Scientist: The target is a Cupin 2 conserved barrel domain-containing protein from Aspergillaceae.

Target sequence: MLHSIRRSKNTPARLRHASTRRVEGRERMAAETYPIGTRGECERLVRDWGFRNVFTWSDGSNAHYPPHRHGGLTTHLIIRGSMTVTYPEDNASLHGGEVKKETHGVGARVDVPAGKLHEVWMGDGGCEYVIGE

Starting minibinder: NEEEIMRAYMIASSYTDEAGLRVLRRLRRAIRELIRRVEAEPEDSEERREQLRRLRELERNIETRIELIEERAQ

In silico complex, binder last:
Amino acid sequence: MLHSIRRSKNTPARLRHASTRRVEGRERMAAETYPIGTRGECERLVRDWGFRNVFTWSDGSNAHYPPHRHGGLTTHLIIRGSMTVTYPEDNASLHGGEVKKETHGVGARVDVPAGKLHEVWMGDGGCEYVIGE
Amino acid sequence: NEEEIMRAYMIASSYTDEAGLRVLRRLRRAIRELIRRVEAEPEDSEERREQLRRLRELERNIETRIELIEERAQ
């Protein structure tokens, strides 16, 4: 199994030096949109989150990853285009068999927990994203 | 092709056992061959240079994963 490491991120600071990061309400990172700079800056951000194996990939229009799982927590920082994810186990157990799809755009962090079955489609314009494992 | 290699890399279920290691070694071989073929193309273009960058980065990540698994098996 892959080992995944996470790190907290900075929040907009109303405090002077803002070393007191947003510790209240921790684990809210999935809803936030990150500023997207250069590829190197985005890769550094994902490394700062604690992922040991980090790289950037680009898929073409409507690329499709059939249902699969990873051995460890895997993150995806979207830097161009869009990515759509569904979770077949949730669809069956939580949504009465209805397929729920989640579409993520530029600046989104998309985490897939270790062992969770997921299926992915890239948008009509493709998707470029930074992977952390 | 590179999409197939990336898909197989992402779909692989384990990086920590012998089955996962065999898959990763196969992918390493495949990506090295693909890099050699792209490097042999006579035309140098921005698209080819970006393709090589992506392929070399994926190769590096595959190799890093193999090394980690091999070191833990020691």

Colleague: All structures and binding outcomes here are computed predictions, with no experiments behind them.

Scientist: What does the first step, R65E in the binder, do?

Colleague: It is predicted to weaken binding. R65, on binder helix 3, forms a salt bridge with target E133. Glutamate would likely repel that carboxylate, and the variant has no reliable bound model. The starting design remains the current lead.

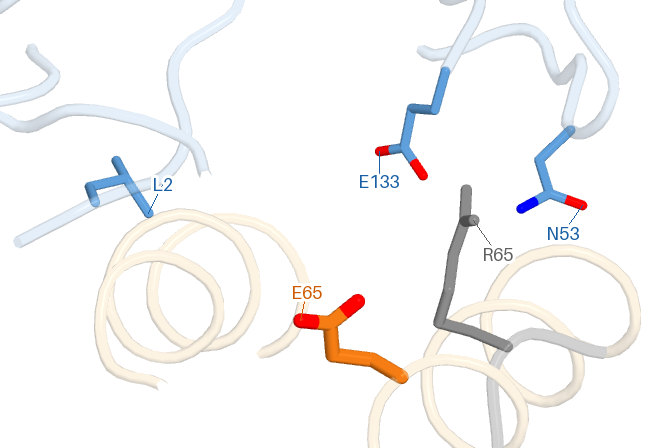
R65E near target N53 and E133, with the old side chain gray, the new one orange and target residues blue. Throughout, dashed lines are the polar contacts of just the one model drawn; the text goes by what most predictions agree on, which may be fewer bonds.

Scientist: What about E3Q with R54Q?

Colleague: That is a far better predicted binder and becomes the current lead. On helix 1, E3 only grazes target G60, whereas Q3 rests on target A63. Q54 keeps arginine's contact with target W57 and adds packing and a backbone hydrogen bond at target S58. Neutral amides may suit this strand, but neither substitution can be credited alone.

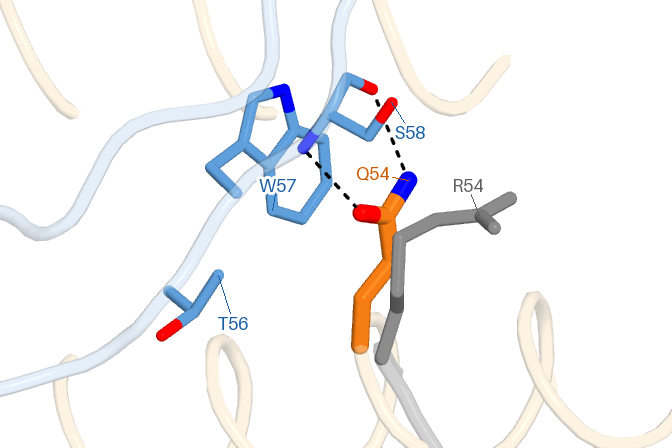
R54Q beside target T56, W57 and S58.

Scientist: And I11V with R53T?

Colleague: The pair is predicted to be damaging and is dropped. Valine largely loses isoleucine's packing on target loop residues P66 and H68, while threonine hardly reaches target R39, which R53 lies against. Either shortening could be responsible.

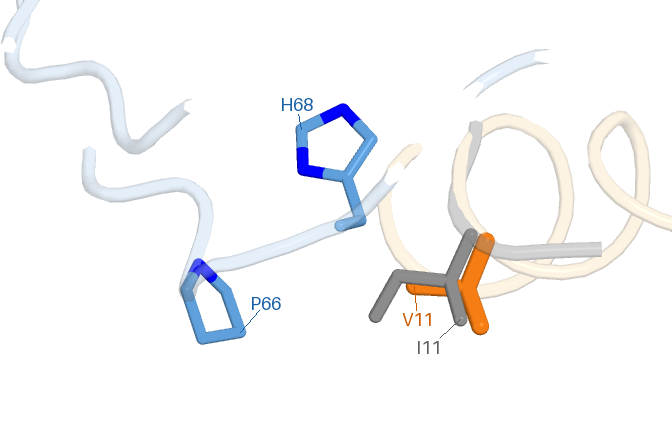
I11V beside target P66 and H68.

Scientist: How do Q3R and R7D fare?

Colleague: They are predicted to weaken binding greatly, so neither stays. R3 still meets target A63. D7 keeps contact with target Y65 but loses arginine's packing on target P66 and its hydrogen bond to the target H64 backbone. Aspartate is short and cannot donate that bond, a plausible cause, though Q3R may contribute.

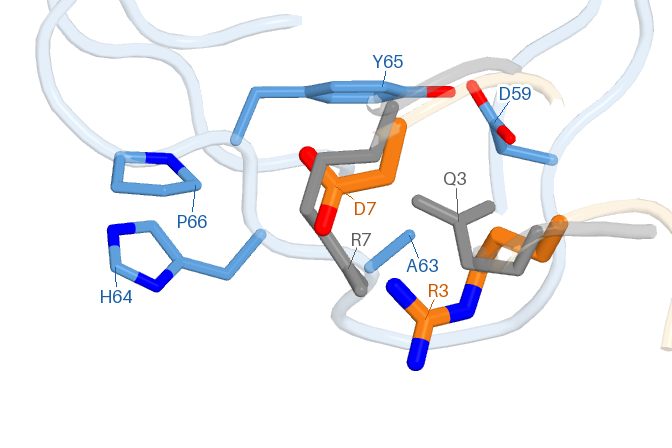
R7D and Q3R near target A63, H64, Y65 and P66.

Scientist: What does R53I do alone?

Colleague: It gives a poorer predicted binder and is set aside. Isoleucine removes a positive charge near target R39, but also most of the packing there. That packing may outweigh the repulsion.

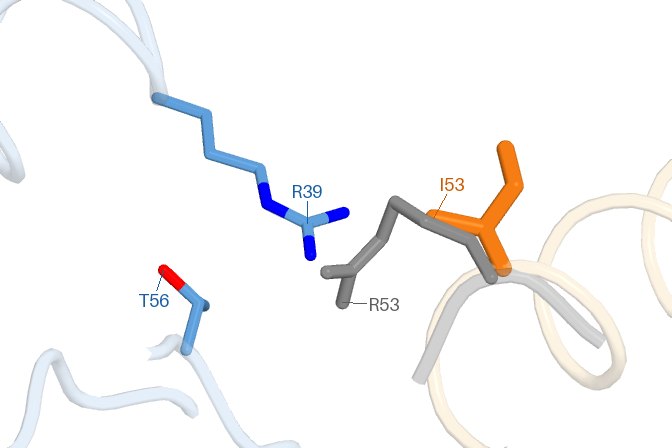
R53I beside target R39 and T56.

Scientist: And S14G?

Colleague: It is predicted to be tolerated, with no real gain, so the current lead stands. Serine's packing on target R69 and H70 gives way to a hydrogen bond between the backbones of glycine and target R69, perhaps an even trade.

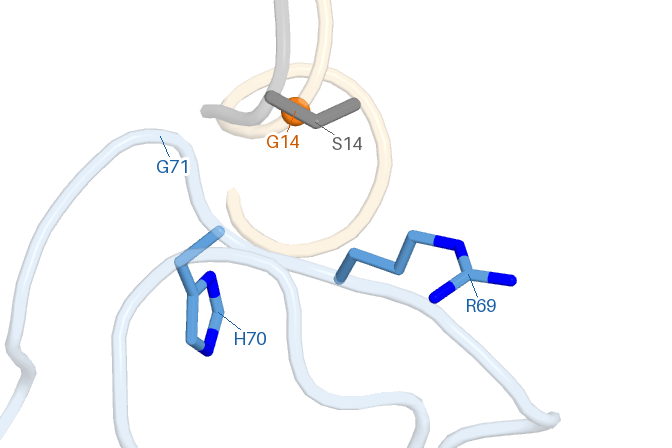
S14G beside target R69, H70 and G71.

Scientist: What happens with L55A and L58F?

Colleague: Predicted binding weakens, and both leucines stay. Binder position 55 has no lasting target contact either way. F58 adds target F55 to leucine's contact with target W57, but helix 1 loses contacts with target H68 and H70. The larger ring or the smaller alanine might shift how the helices sit.

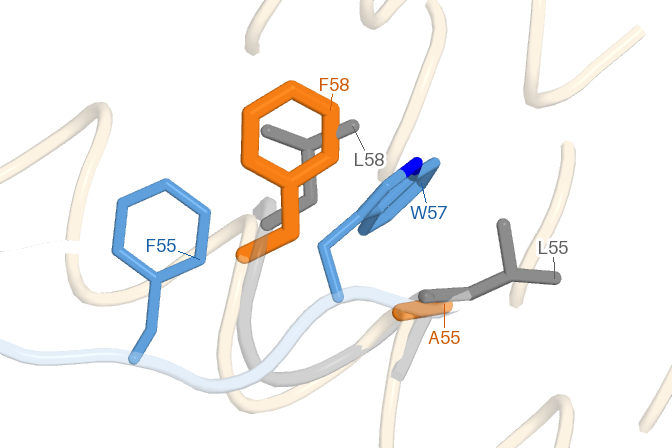
L58F and L55A with target F55 and W57.

Scientist: And R7S with R53Q?

Colleague: This is a poorer predicted binder, also discarded. Serine touches target Y65 but loses arginine's hold on target H64 and P66. Q53 scarcely meets target R39, whose salt bridge switches from binder E50 to binder E57. Lost reach at either site could matter.

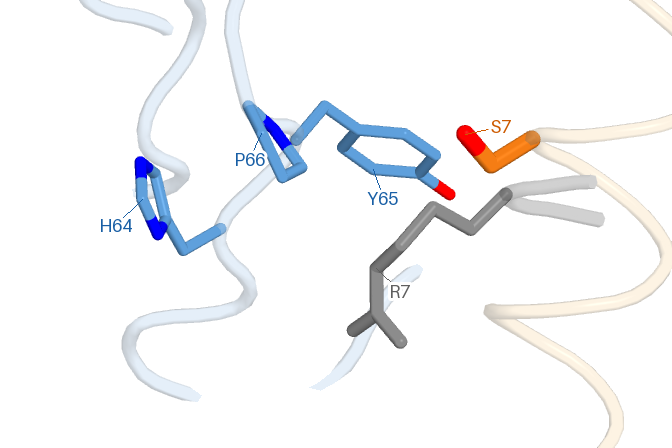
R7S near target H64, Y65 and P66.

Scientist: How about Q54K?

Colleague: Predicted binding is essentially unchanged, and Q54 stays. Lysine preserves the contact with target W57 and the hydrogen bond to the target S58 backbone, exchanging packing on that serine for further hydrogen bonding. Either side chain seems able to do this job.

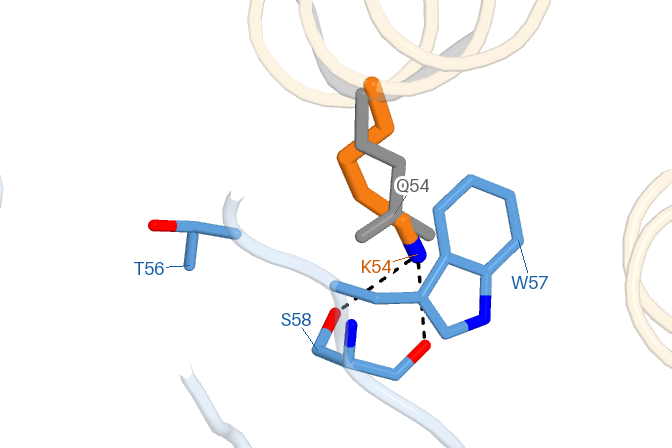
Q54K beside target T56, W57 and S58.

Scientist: What comes of E2M with L58Y?

Colleague: They are predicted to be severely damaging and are dropped. Binder E2 and L58 both lie against target W57. Tyrosine might crowd that site, but the variant cannot be placed reliably, so the cause is unresolved.

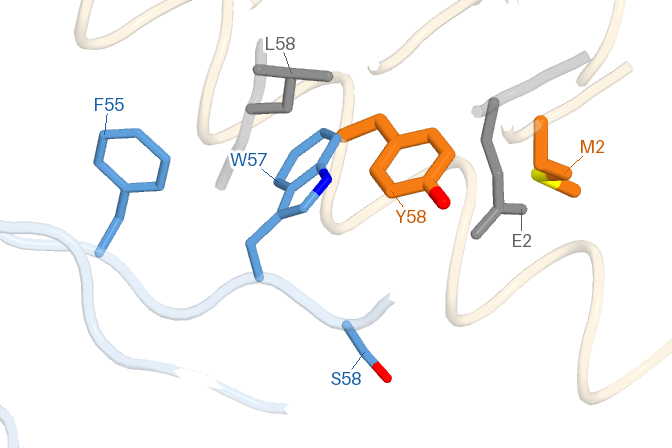
L58Y and E2M near target F55, W57 and S58.

Scientist: And S14G combined with N61M?

Colleague: This step is predicted to strengthen binding and gives the new current lead. M61 trades asparagine's hydrogen bond to target N53 for packing, while still touching target F55. G14 only brushes the target loop that serine leaned on. Since S14G alone is neutral, methionine probably supplies the gain, its flexible nonpolar chain suiting the aromatic surface.

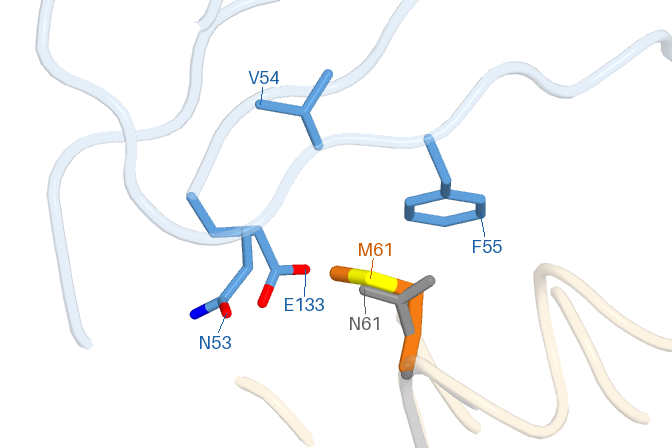
N61M near target N53, F55 and E133.

Scientist: What does R53D do to that design?

Colleague: It makes a far poorer predicted binder, so arginine stays. Despite its complementary charge, aspartate hardly reaches target R39, and binder E57 again replaces binder E50 as that residue's salt-bridge partner. Reach appears more useful here than charge matching.

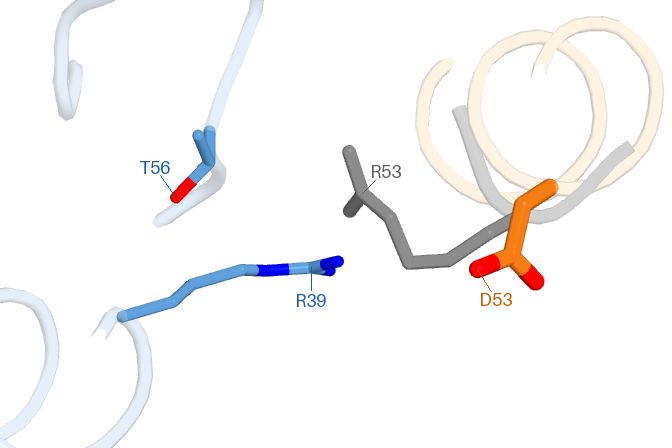
R53D beside target R39 and T56.

Scientist: And E2K with R60K?

Colleague: They are predicted to weaken binding and are not kept. K2 sits more firmly on target W57 than glutamate and hydrogen-bonds to the target S58 backbone, while K60 avoids arginine's proximity to the positive target R47. Those changes don't explain the result, though binder Y9 loses contact with target F55, and binder M10 with target I131.

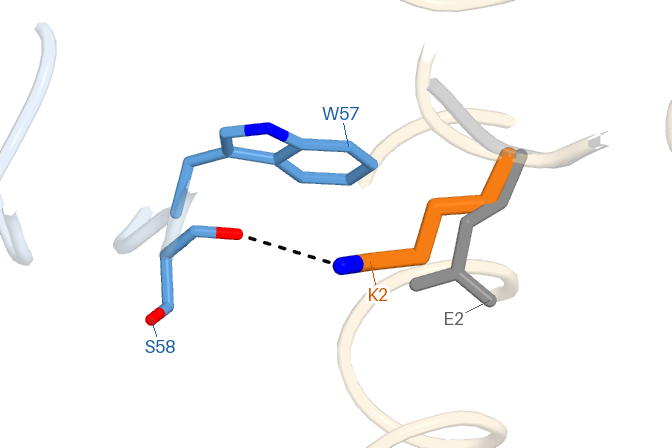
E2K beside target W57 and S58.

Scientist: How does Y9I fare?

Colleague: Predicted binding falls sharply, so tyrosine remains. Its ring lies on target F55 and its hydroxyl hydrogen-bonds to target E133. Isoleucine has neither feature, which may be why no dependable binding arrangement emerges.

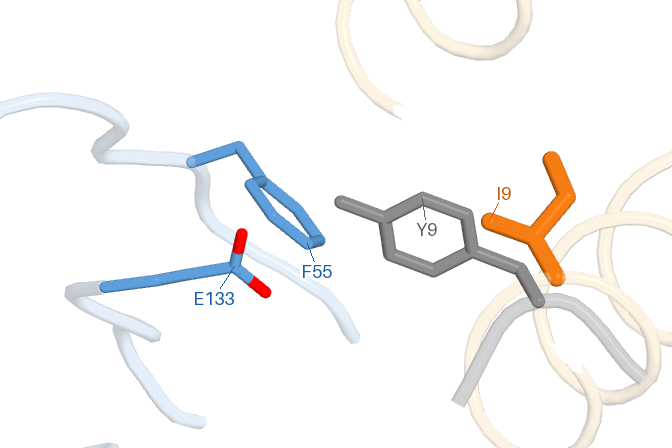
Y9I near target F55 and E133.

Scientist: What about M6A?

Colleague: It is predicted to be highly damaging and is rejected. Methionine spans target F55, W57 and Y65, while alanine reaches only the tryptophan, probably leaving this aromatic patch poorly filled.

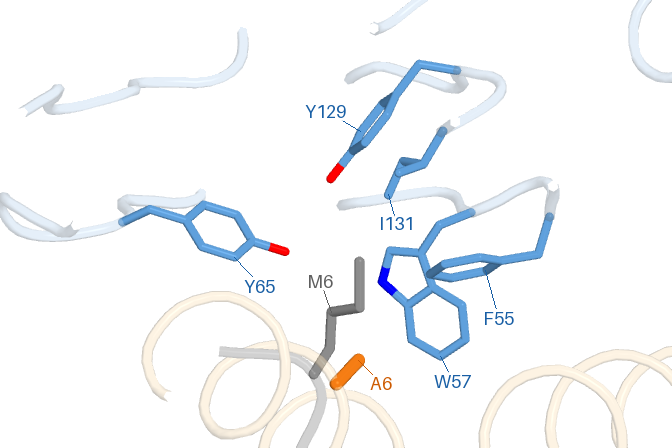
M6A among target F55, W57, Y65, Y129 and I131.

Scientist: And R53Q with E57G?

Colleague: The result is a poorer predicted binder, leaving the current lead in place. Q53 keeps contact with target R39 and adds a hydrogen bond, but G57 gives up most of glutamate's packing on target F55. Glycine may also loosen helix 3, although the substitutions' effects cannot be separated.

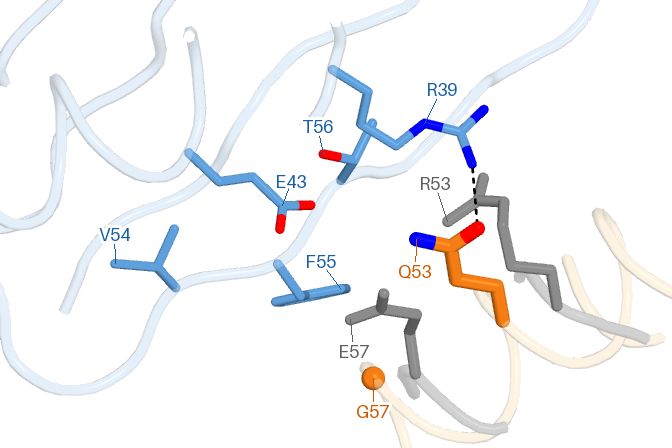
R53Q and E57G near target R39, E43 and F55.

Scientist: What follows from E2L with R65L?

Colleague: Binding is predicted to weaken greatly, and neither is kept. Leucine at binder position 2 packs better on target W57, but L65 loses the salt bridge to target E133. Together with R65E, this suggests that the bridge matters.

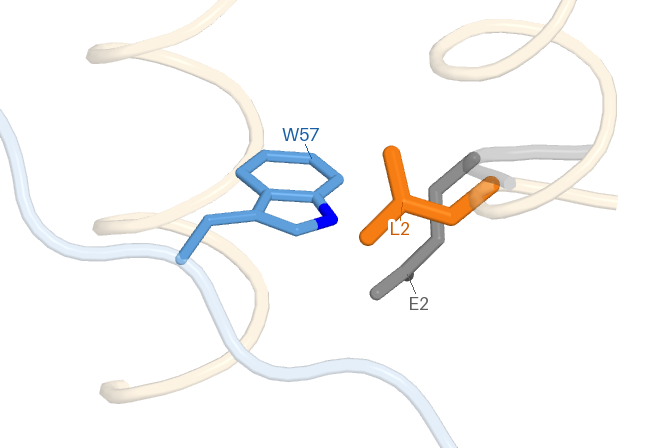
E2L beside target W57.

Scientist: And G20S?

Colleague: It is predicted to be advantageous and joins the current lead. Neither residue at this helix 2 position makes lasting target contact, so the effect is presumably indirect. Binder I11 gains packing on target P66, while binder S13 swaps its hydrogen bond to target H70 for packing and gains one to the target G71 backbone.

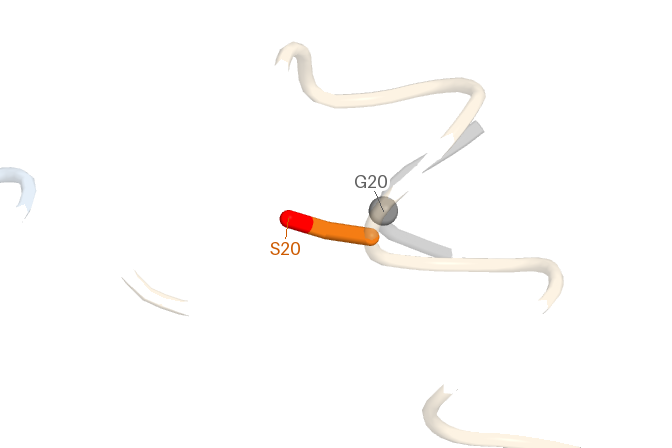
G20S, with no target residue near enough to draw.

Scientist: What does S13N do?

Colleague: It yields a far poorer predicted binder and is dropped. Serine nestles against target H70 and hydrogen-bonds to target G71 through both backbone and side chain. Asparagine may be too large, though there is no trustworthy bound model to show it.

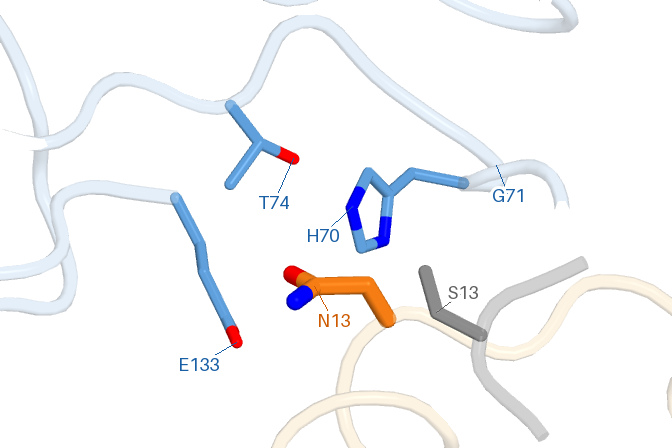
S13N laid onto the earlier design's pose, near target H70, G71, T74 and E133.

Scientist: Which design is best overall?

Colleague: The one carrying E3Q, S14G, G20S, R54Q and N61M, a far better predicted binder than the start, with a confidently modelled interface.

Its sequence: NEQEIMRAYMIASGYTDEASLRVLRRLRRAIRELIRRVEAEPEDSEERREQLRQLRELERMIETRIELIEERAQ

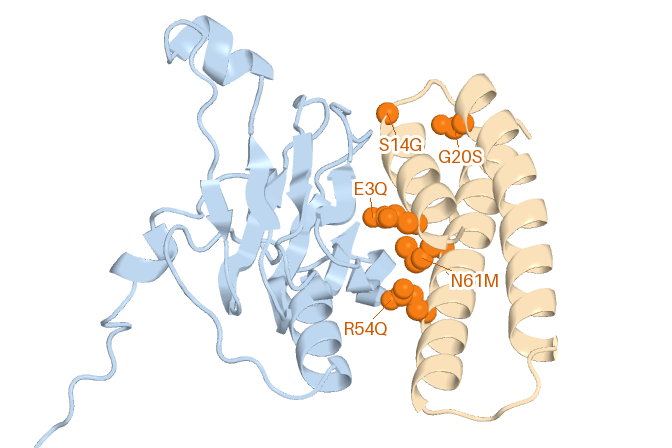
The whole final complex, with the target pale blue, the binder pale orange and side chains that differ from the start as orange spheres.

Scientist: So what does this target want from a binder?

Colleague: The predictions favor covering target F55, W57 and Y65 with flexible nonpolar side chains, here binder M6, M10, L58 and M61. Around them, they favor binder Y9 and R65 engaging target E133, a long donor like R7 reaching the target H64 backbone, and glutamine or lysine at binder position 54 bonding to target S58. The target loop from P66 to G71 suits binder I11, a small S13, and serine or glycine at 14. Serine at binder position 20 seems to help from a distance.

They disfavor trimming binder M6, replacing Y9 with isoleucine, enlarging S13 or removing the charge of R65. Aromatics at binder position 58 look doubtful, though they appear only in paired substitutions. And a nearby like charge is not reason enough to replace a residue: every variant lacking binder R53 is a poorer predicted binder, even though that arginine sits beside target R39.